# Nanobody replacements at the surface of FliL

The target was the flagellar protein FliL from Negativicutes, possibly a single domain of it. Its site combined a loop, adjoining strands and a helical face, and was approached by a 124-residue nanobody.

Target sequence: MHVMNKNAAQTEHRDPGVFVKLGDPKEGLIVNVGGVNTGRYLKIGVVLELSPDSVGKDGKIAPANETKILDAVLQVLRAKKAEDFDPSKQGALKINIKEEVNKAFGKDCVYEVYITTFVLQ

Starting nanobody: QVQLQESGGGLVQPGGSLRLSCAASGRTTRAGSMGWFRQAPGKGREFVASILLHNGRTDYTDSVKGRFTISRDNAKNTMYLQMNNLKPEDTATYYCARSAKYDQRLPESLVSHWGQGTQVTVSS

Predicted starting complex, target first:
């Protein structure tokens, strides 16, 4: 909230990013957690703020790149155990998502990752 | 709102073929999965097949493997189920289903939208 005024200079990017909501508009992404036999599911809303250079002029990602991004995010989520989804670890989750999406694109395209909803069952 | 409408059901003899279609309308994306469930009279609704919309990966219940093929035309927002070598045991109401789940097997409880159902009857 109040905060970052001492250290704000580092993360400047001059252009506003383009927000891309992953998965279903209402339900986000739903994946198994902890393997097939656990019966547990994560329902998570993920929004990526991408550099404008990473999207087309219509503000949309090419379908092939969308597939790569979704597969990268799903890989991160499926590799986690239920304990990794503790709210105190969401910072680490966001970093992992950012790293894998950037890797899938082959460049630093993610300004920020936002988790908008989160339900572990 | 997403709306799902099935078509293509009917009466067919054993060994025959049918192709079901499920047209999706409303706010749709290449997100999550779609699939088919079926319900025979007096029985619970069971999973038949699913397809992930972003990459096309599929899954099938064992009793239809090798006989049924699910596919999707993302440009038309339409999913298909090609059913070959039909057996009397395949007689059921078939429902199109949509979910935000990204794993292939689709529990009924995670289906967010259902179609109205189309009847498939396999008899001599």
């Amino acid at each position: 909230m109040h905060v970052m005024n001492k250290n704000a200079a580092q993360t400047e990017h001059r252009d506003p990013g383009v927000f891309v909501k992953l998965g279903d508009p209402k339900e986000g992404l739903i994946v198994n957690v902890g393997g097939v036999n656990t019966g547990r599911y994560l329902k998570i809303g993920v929004v990526l703020e991408l550099s404008p250079d990473s999207v087309g002029k219509d503000g949309k990602i090419a379908p092939a790149n969308e597939t790569k991004i979704l597969d990268a995010v799903l890989q991160v989520l499926r590799a986690k155990k239920a304990e990794d989804f503790d709210p105190s670890k969401q910072g680490a989750l966001k970093i992992n998502i950012k790293e894998e999406v950037n890797k899938a694109f082959g460049k630093d395209c993610v300004y920020e990752v936002y988790i908008t909803t989160f339900v572990l069952q | 709102q997403v709306q799902l409408q099935e078509s293509g059901g009917g009466l067919v003899q054993p060994g025959g073929s049918l192709r079901l279609s499920c047209a999706a309308s409303g706010r749709t994306t290449r997100a999550g999965s779609m699939g088919w469930f079926r319900q025979a009279p007096g029985k619970g609704r069971e999973f038949v097949a699913s397809i992930l919309l972003h990459n096309g990966r599929t899954d099938y219940t064992d009793s239809v493997k090798g006989r049924f093929t699910i596919s999707r035309d993302n440009a038309k927002n339409t999913m298909y189920l090609q059913m070959n070598n039909l057996k009397p045991e395949d007689t059921a109401t078939y429902y199109c289903a949509r979910s935000a789940k990204y794993d292939q097997r689709l529990p009924e409880s995670l289906v967010s939208h259902w179609g109205q159902g189309t009847q498939v009857t396999v008899s001599s």

All structures and outcomes described here were computed, and remain unverified by measurement. Numbering is sequential along each chain, not by an antibody scheme. Each mutant was built on, and compared with, the best design so far, called the parent sequence.

Initially, the nanobody's CDR1 met the target loop at G23 and P25, CDR2 met the helix around T67 and D71, and CDR3 lay along the strand at I30 and N32.

## T29I+D103T+L110F+S112G

With T29I+D103T+L110F+S112G, the predicted hold on the target loosened greatly. In CDR3, D103 had hydrogen-bonded to target N32 and formed a salt bridge with target R78, which neutral threonine could not reproduce. The mutant had no reliable placement, so this explanation remained tentative.

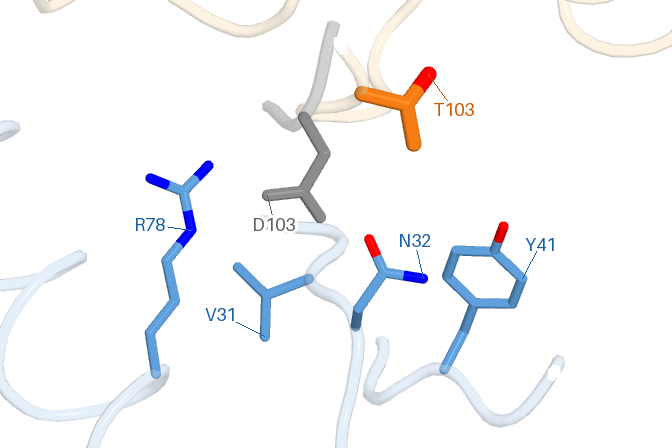
D103T near target V31, N32, Y41 and R78, with the old side chain gray, the new one orange and target residues blue. Only one of the repeated predictions is pictured each time, with dashes for its possible hydrogen bonds; a bond that most other predictions lack is treated as absent in the text.

## H54Y+A100L+D103E+L110M

The H54Y+A100L+D103E+L110M mutant, set against the parent sequence, was a stronger predicted binder. In CDR2, Y54 kept histidine's hydrogen bonds to target T67 and D71 and extended its packing to D71 and L74. In CDR3, L100 lost alanine's contacts with target I30, E103 retained only packing against target N32, and M110 still met target Y41. The larger ring at 54 plausibly outweighed the losses, although it was not tested alone. All four replacements were carried forward.

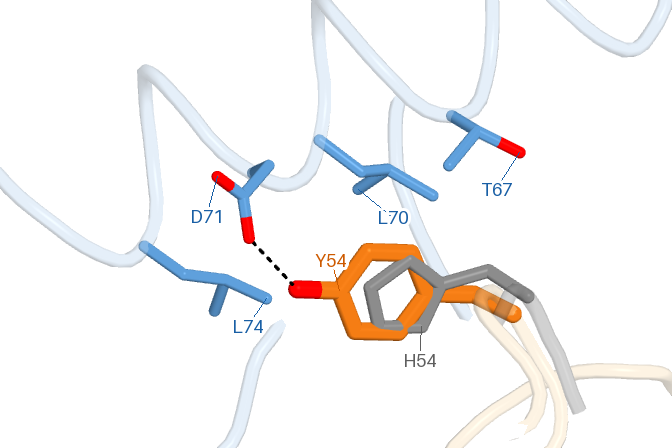
H54Y beside target T67, L70, D71 and L74.

## A31R+Y54W+K101W

Mutant A31R+Y54W+K101W behaved in the model as a severely compromised binder, with no dependable position on the target. A31 in CDR1 had rested against target D24, and K101 in CDR3 had hydrogen-bonded to target N32. All three side chains grew, which may have crowded the interface.

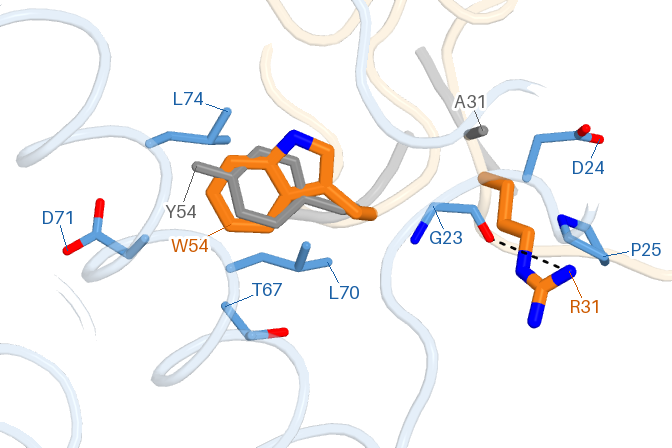
Y54W and A31R with target D24, T67, L70, D71 and L74.

## Y54P+R57E+L100F+K101H

Per the model, Y54P+R57E+L100F+K101H probably lowered affinity sharply. Proline removed the aromatic ring from the target helix and would constrain the CDR2 backbone, while phenylalanine added bulk beside target D24 and E27. R57 had made no lasting contact. No credible complex emerged to separate these effects.

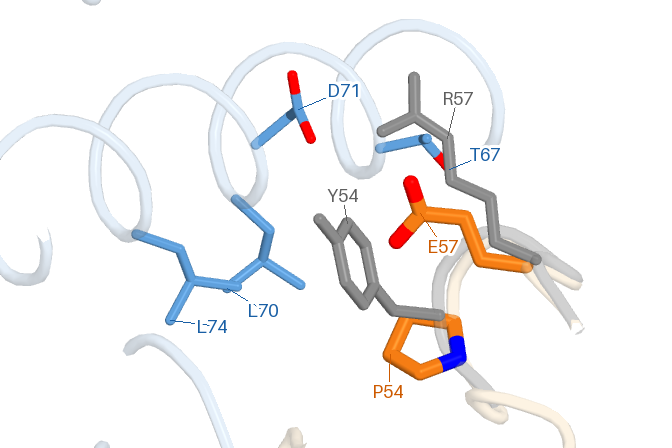
Y54P and R57E, overlaid on the parent pose, with target T67, L70, D71 and L74.

## A31I+Y54D+K101R

Given A31I+Y54D+K101R, the mutant was expected to fall far short of the parent sequence in binding. Its placement was uncertain, but aspartate at 54 would bring a negative charge toward target D71 while uncovering target L70 and L74. The larger side chains at 31 and 101 may also have contributed.

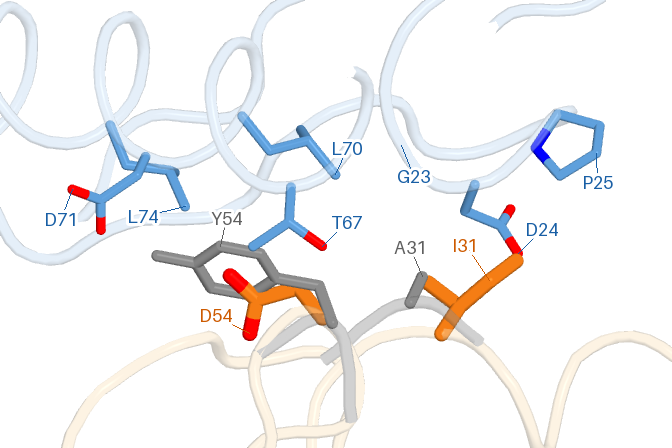
Y54D and A31I, overlaid on the parent pose, with target D24, L70, D71 and L74.

## T29N+S33A+S112D

For the T29N+S33A+S112D mutant, binding probably improved. In CDR1, T29 had only grazed target D24 and P25, whereas N29 hydrogen-bonded to D24, an acidic partner well suited to an amide donor. Positions 33 and 112 made no sustained target contact before or after, leaving the new bond as the likeliest explanation. All three replacements entered the parent sequence.

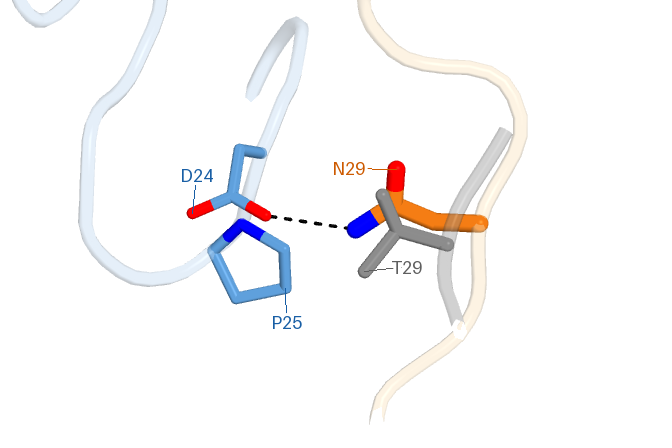
T29N beside target D24 and P25.

## R27W+Y54L+L100V+E103S

With R27W+Y54L+L100V+E103S, the modelled grip weakened greatly, and no arrangement could be trusted. R27 in CDR1 had formed a salt bridge with target D24, which tryptophan could not make. Leucine at 54 lacked tyrosine's hydroxyl, and the shorter side chains at 100 and 103 may have withdrawn from the target loop and strand.

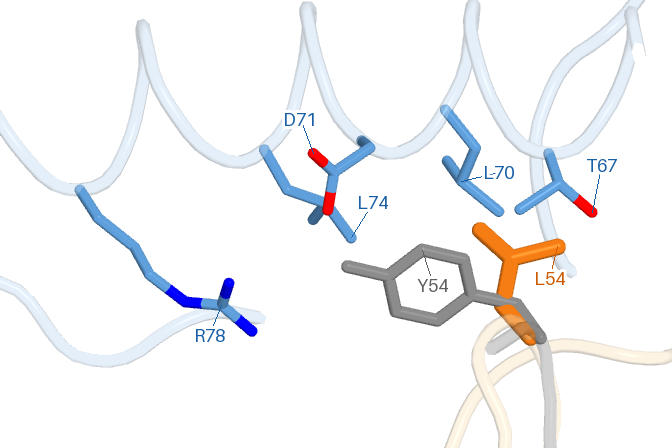
Y54L with target T67, L70, D71, L74 and R78.

## N29D+Y54T+E103S

Set against the parent sequence, N29D+Y54T+E103S was a much weaker predicted binder, lacking a settled pose. Aspartate at 29 exchanged a hydrogen-bond donor for a charge likely to repel target D24. Threonine at 54 kept a hydroxyl but probably could not span the helix as tyrosine had.

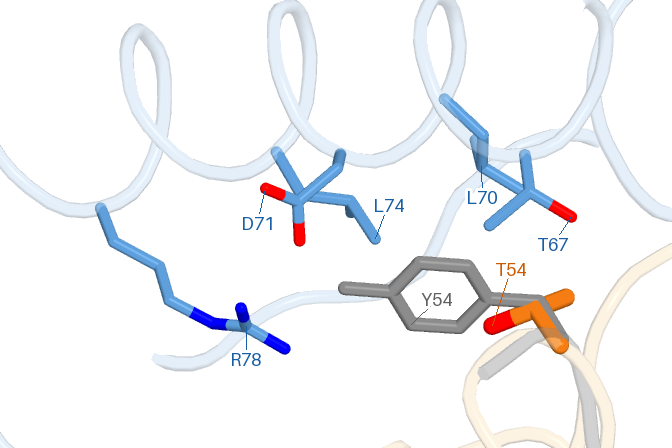
Y54T with target T67, L70, D71, L74 and R78.

## Y54S+Y102V+E103N

Mutant Y54S+Y102V+E103N behaved as a badly impaired binder in the prediction. Y102 in CDR3 had lain against target L29, L70 and L74, with backbone hydrogen bonds to target I30 and R78. Shrinking both tyrosines presumably left this hydrophobic patch uncovered, though the mutant could not be positioned well enough to tell.

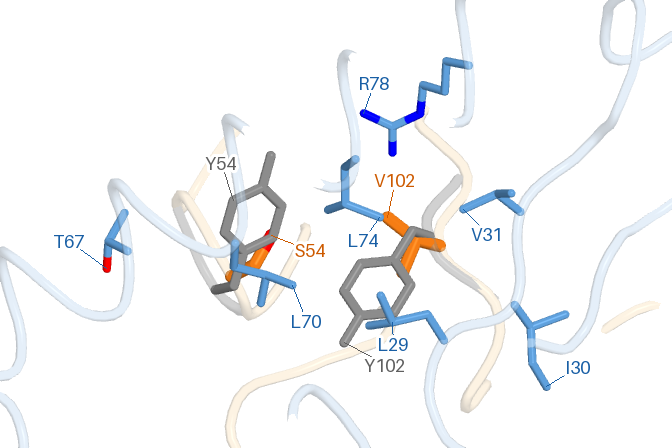
Y102V and Y54S, overlaid on the parent pose, with target L29, I30, L70 and L74.

## Y54H+N55H+Y102H

According to the model, Y54H+N55H+Y102H probably reduced affinity greatly, leaving no convincing complex. Histidine at 54 had been compatible with the starting pose, so suspicion fell also on the smaller, more polar ring at 102, among the target leucines. N55 in CDR2 had merely brushed target T67 and D71.

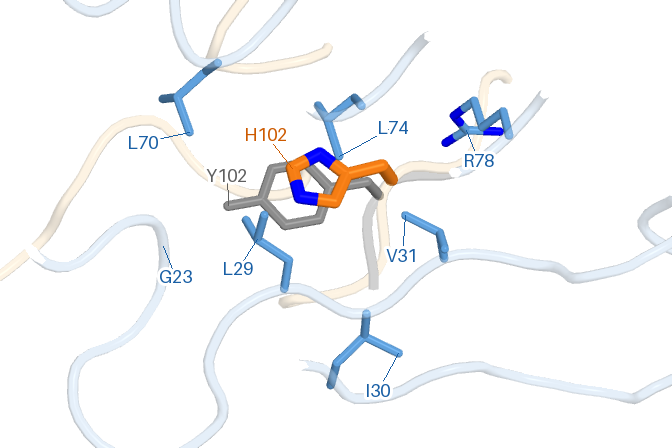
Y102H with target L29, I30, L70, L74 and R78.

## R27L+N29D+Y54I

Given R27L+N29D+Y54I, binding was expected to fall well below that of the parent sequence. Both CDR1 partners of target D24 were replaced, one by a hydrophobic residue and one by an acid, and isoleucine offered no side-chain hydrogen bond to target D71. With the pose unresolved, their contributions could not be distinguished.

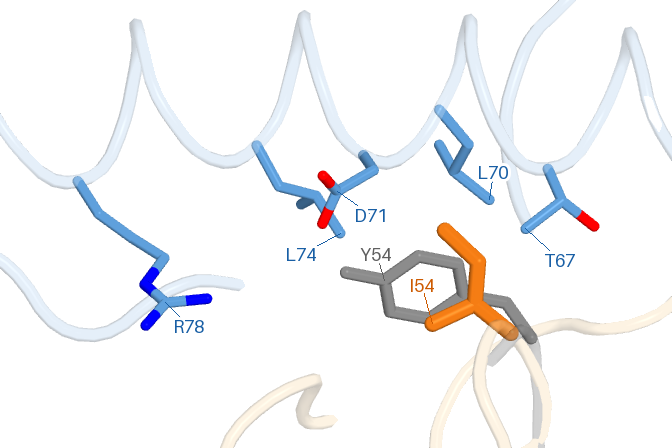
Y54I with target T67, L70, D71, L74 and R78.

## R27S+N55Y+L100I+Y102M

For the R27S+N55Y+L100I+Y102M mutant, binding probably deteriorated severely, and no reliable pose was found even with Y54 intact. Serine gave up the salt bridge to target D24. Methionine at 102, though hydrophobic, lacked the flat ring that had met the target leucines, suggesting that shape might matter there too.

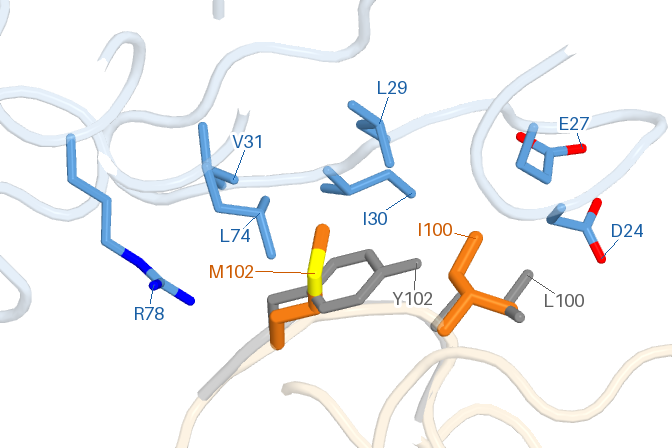
Y102M and L100I, overlaid on the parent pose, with target D24, E27, L29, I30 and L74.

## R30S+A31S+N55L

With R30S+A31S+N55L, the computed hold loosened greatly. S30 lost arginine's marginal contacts, S31 kept target G23 but lost D24, and L55 pressed against target T67 and D71. Binder Y54 exchanged its hydrogen bonds to those two residues for one to target E66. Binder R57 gained a salt bridge with target D71, while binder R27 lost its bridge to target D24. The new contacts apparently did not compensate for this rearrangement.

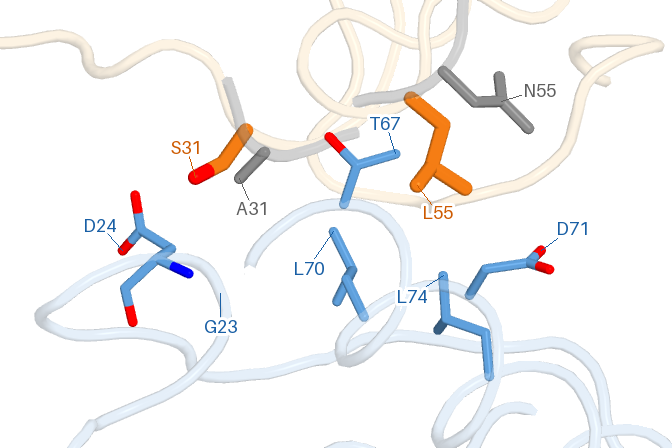
N55L and A31S with target G23, D24, T67 and D71.

## R27W+R30Y+Y54M

The R27W+R30Y+Y54M mutant was predicted to be a far weaker binder than the parent sequence, with no secure placement. CDR1 lost two positive charges that had been near target D24 and E66, although R30 had made only slight contact. Flexible methionine at 54 probably substituted poorly for a hydrogen-bonding ring.

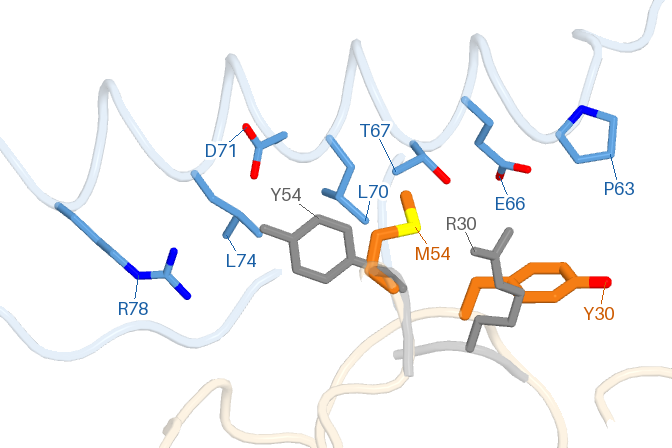
Y54M and R30Y, overlaid on the parent pose, with target P63, E66, T67, D71 and L74.

## K101L+Q104L+S109R

Mutant K101L+Q104L+S109R behaved in the model as an improved binder. In CDR3, K101 had by then met only target I30, whereas L101 lay against I30, V31 and Y41, a largely nonpolar surface suited to leucine. R109 hydrogen-bonded to target Y41, where serine had made no persistent contact, and binder E103 gained a salt bridge with target R78. Position 104 still had no steady partner. The gain could not be assigned to one replacement, and all three were retained.

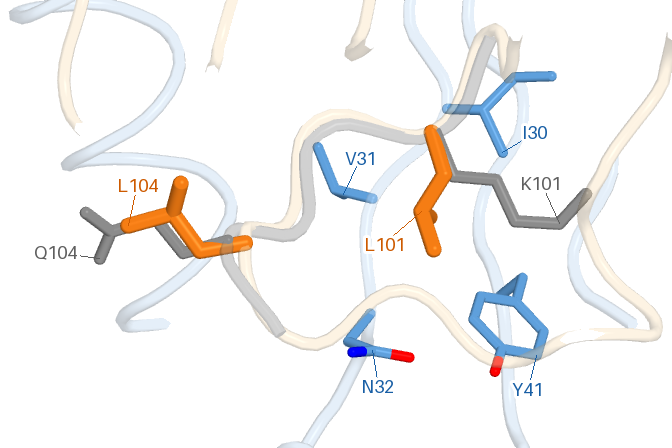
K101L and Q104L with target I30, V31, N32 and Y41.

## The resulting design

The best design carried T29N+S33A+H54Y+A100L+K101L+D103E+Q104L+S109R+L110M+S112D. It was predicted to bind far better than the starting nanobody, through a confidently modelled interface.

Final sequence: QVQLQESGGGLVQPGGSLRLSCAASGRTNRAGAMGWFRQAPGKGREFVASILLYNGRTDYTDSVKGRFTISRDNAKNTMYLQMNNLKPEDTATYYCARSLLYELRLPERMVDHWGQGTQVTVSS

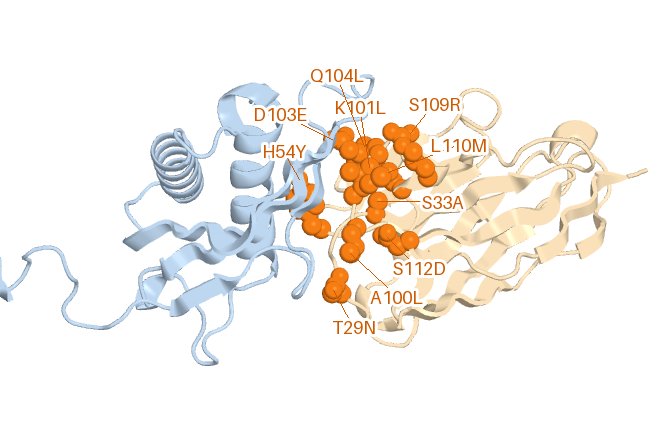
The whole final complex, with the target pale blue, the binder pale orange and side chains differing from the start as orange spheres.

## What the predictions favored

The predictions favored tyrosines at binder positions 54 and 102, the first covering the target helix and hydrogen-bonding to T67 and D71, the second meeting target L29 and L74 and pairing with the I30 backbone. Every mutant that replaced either tyrosine fared much worse, although each also carried other replacements.

Around this core, the favored binder presented N29 as a donor and a small A31 to target D24, with L100 alongside. It placed hydrophobic L101 against the target strand, acidic E103 toward target R78, and R109 and M110 against target Y41. The predictions argued against an acid at binder position 29, removal of R27, and CDR1 or CDR2 replacements that disturbed the hydrogen bonds of Y54.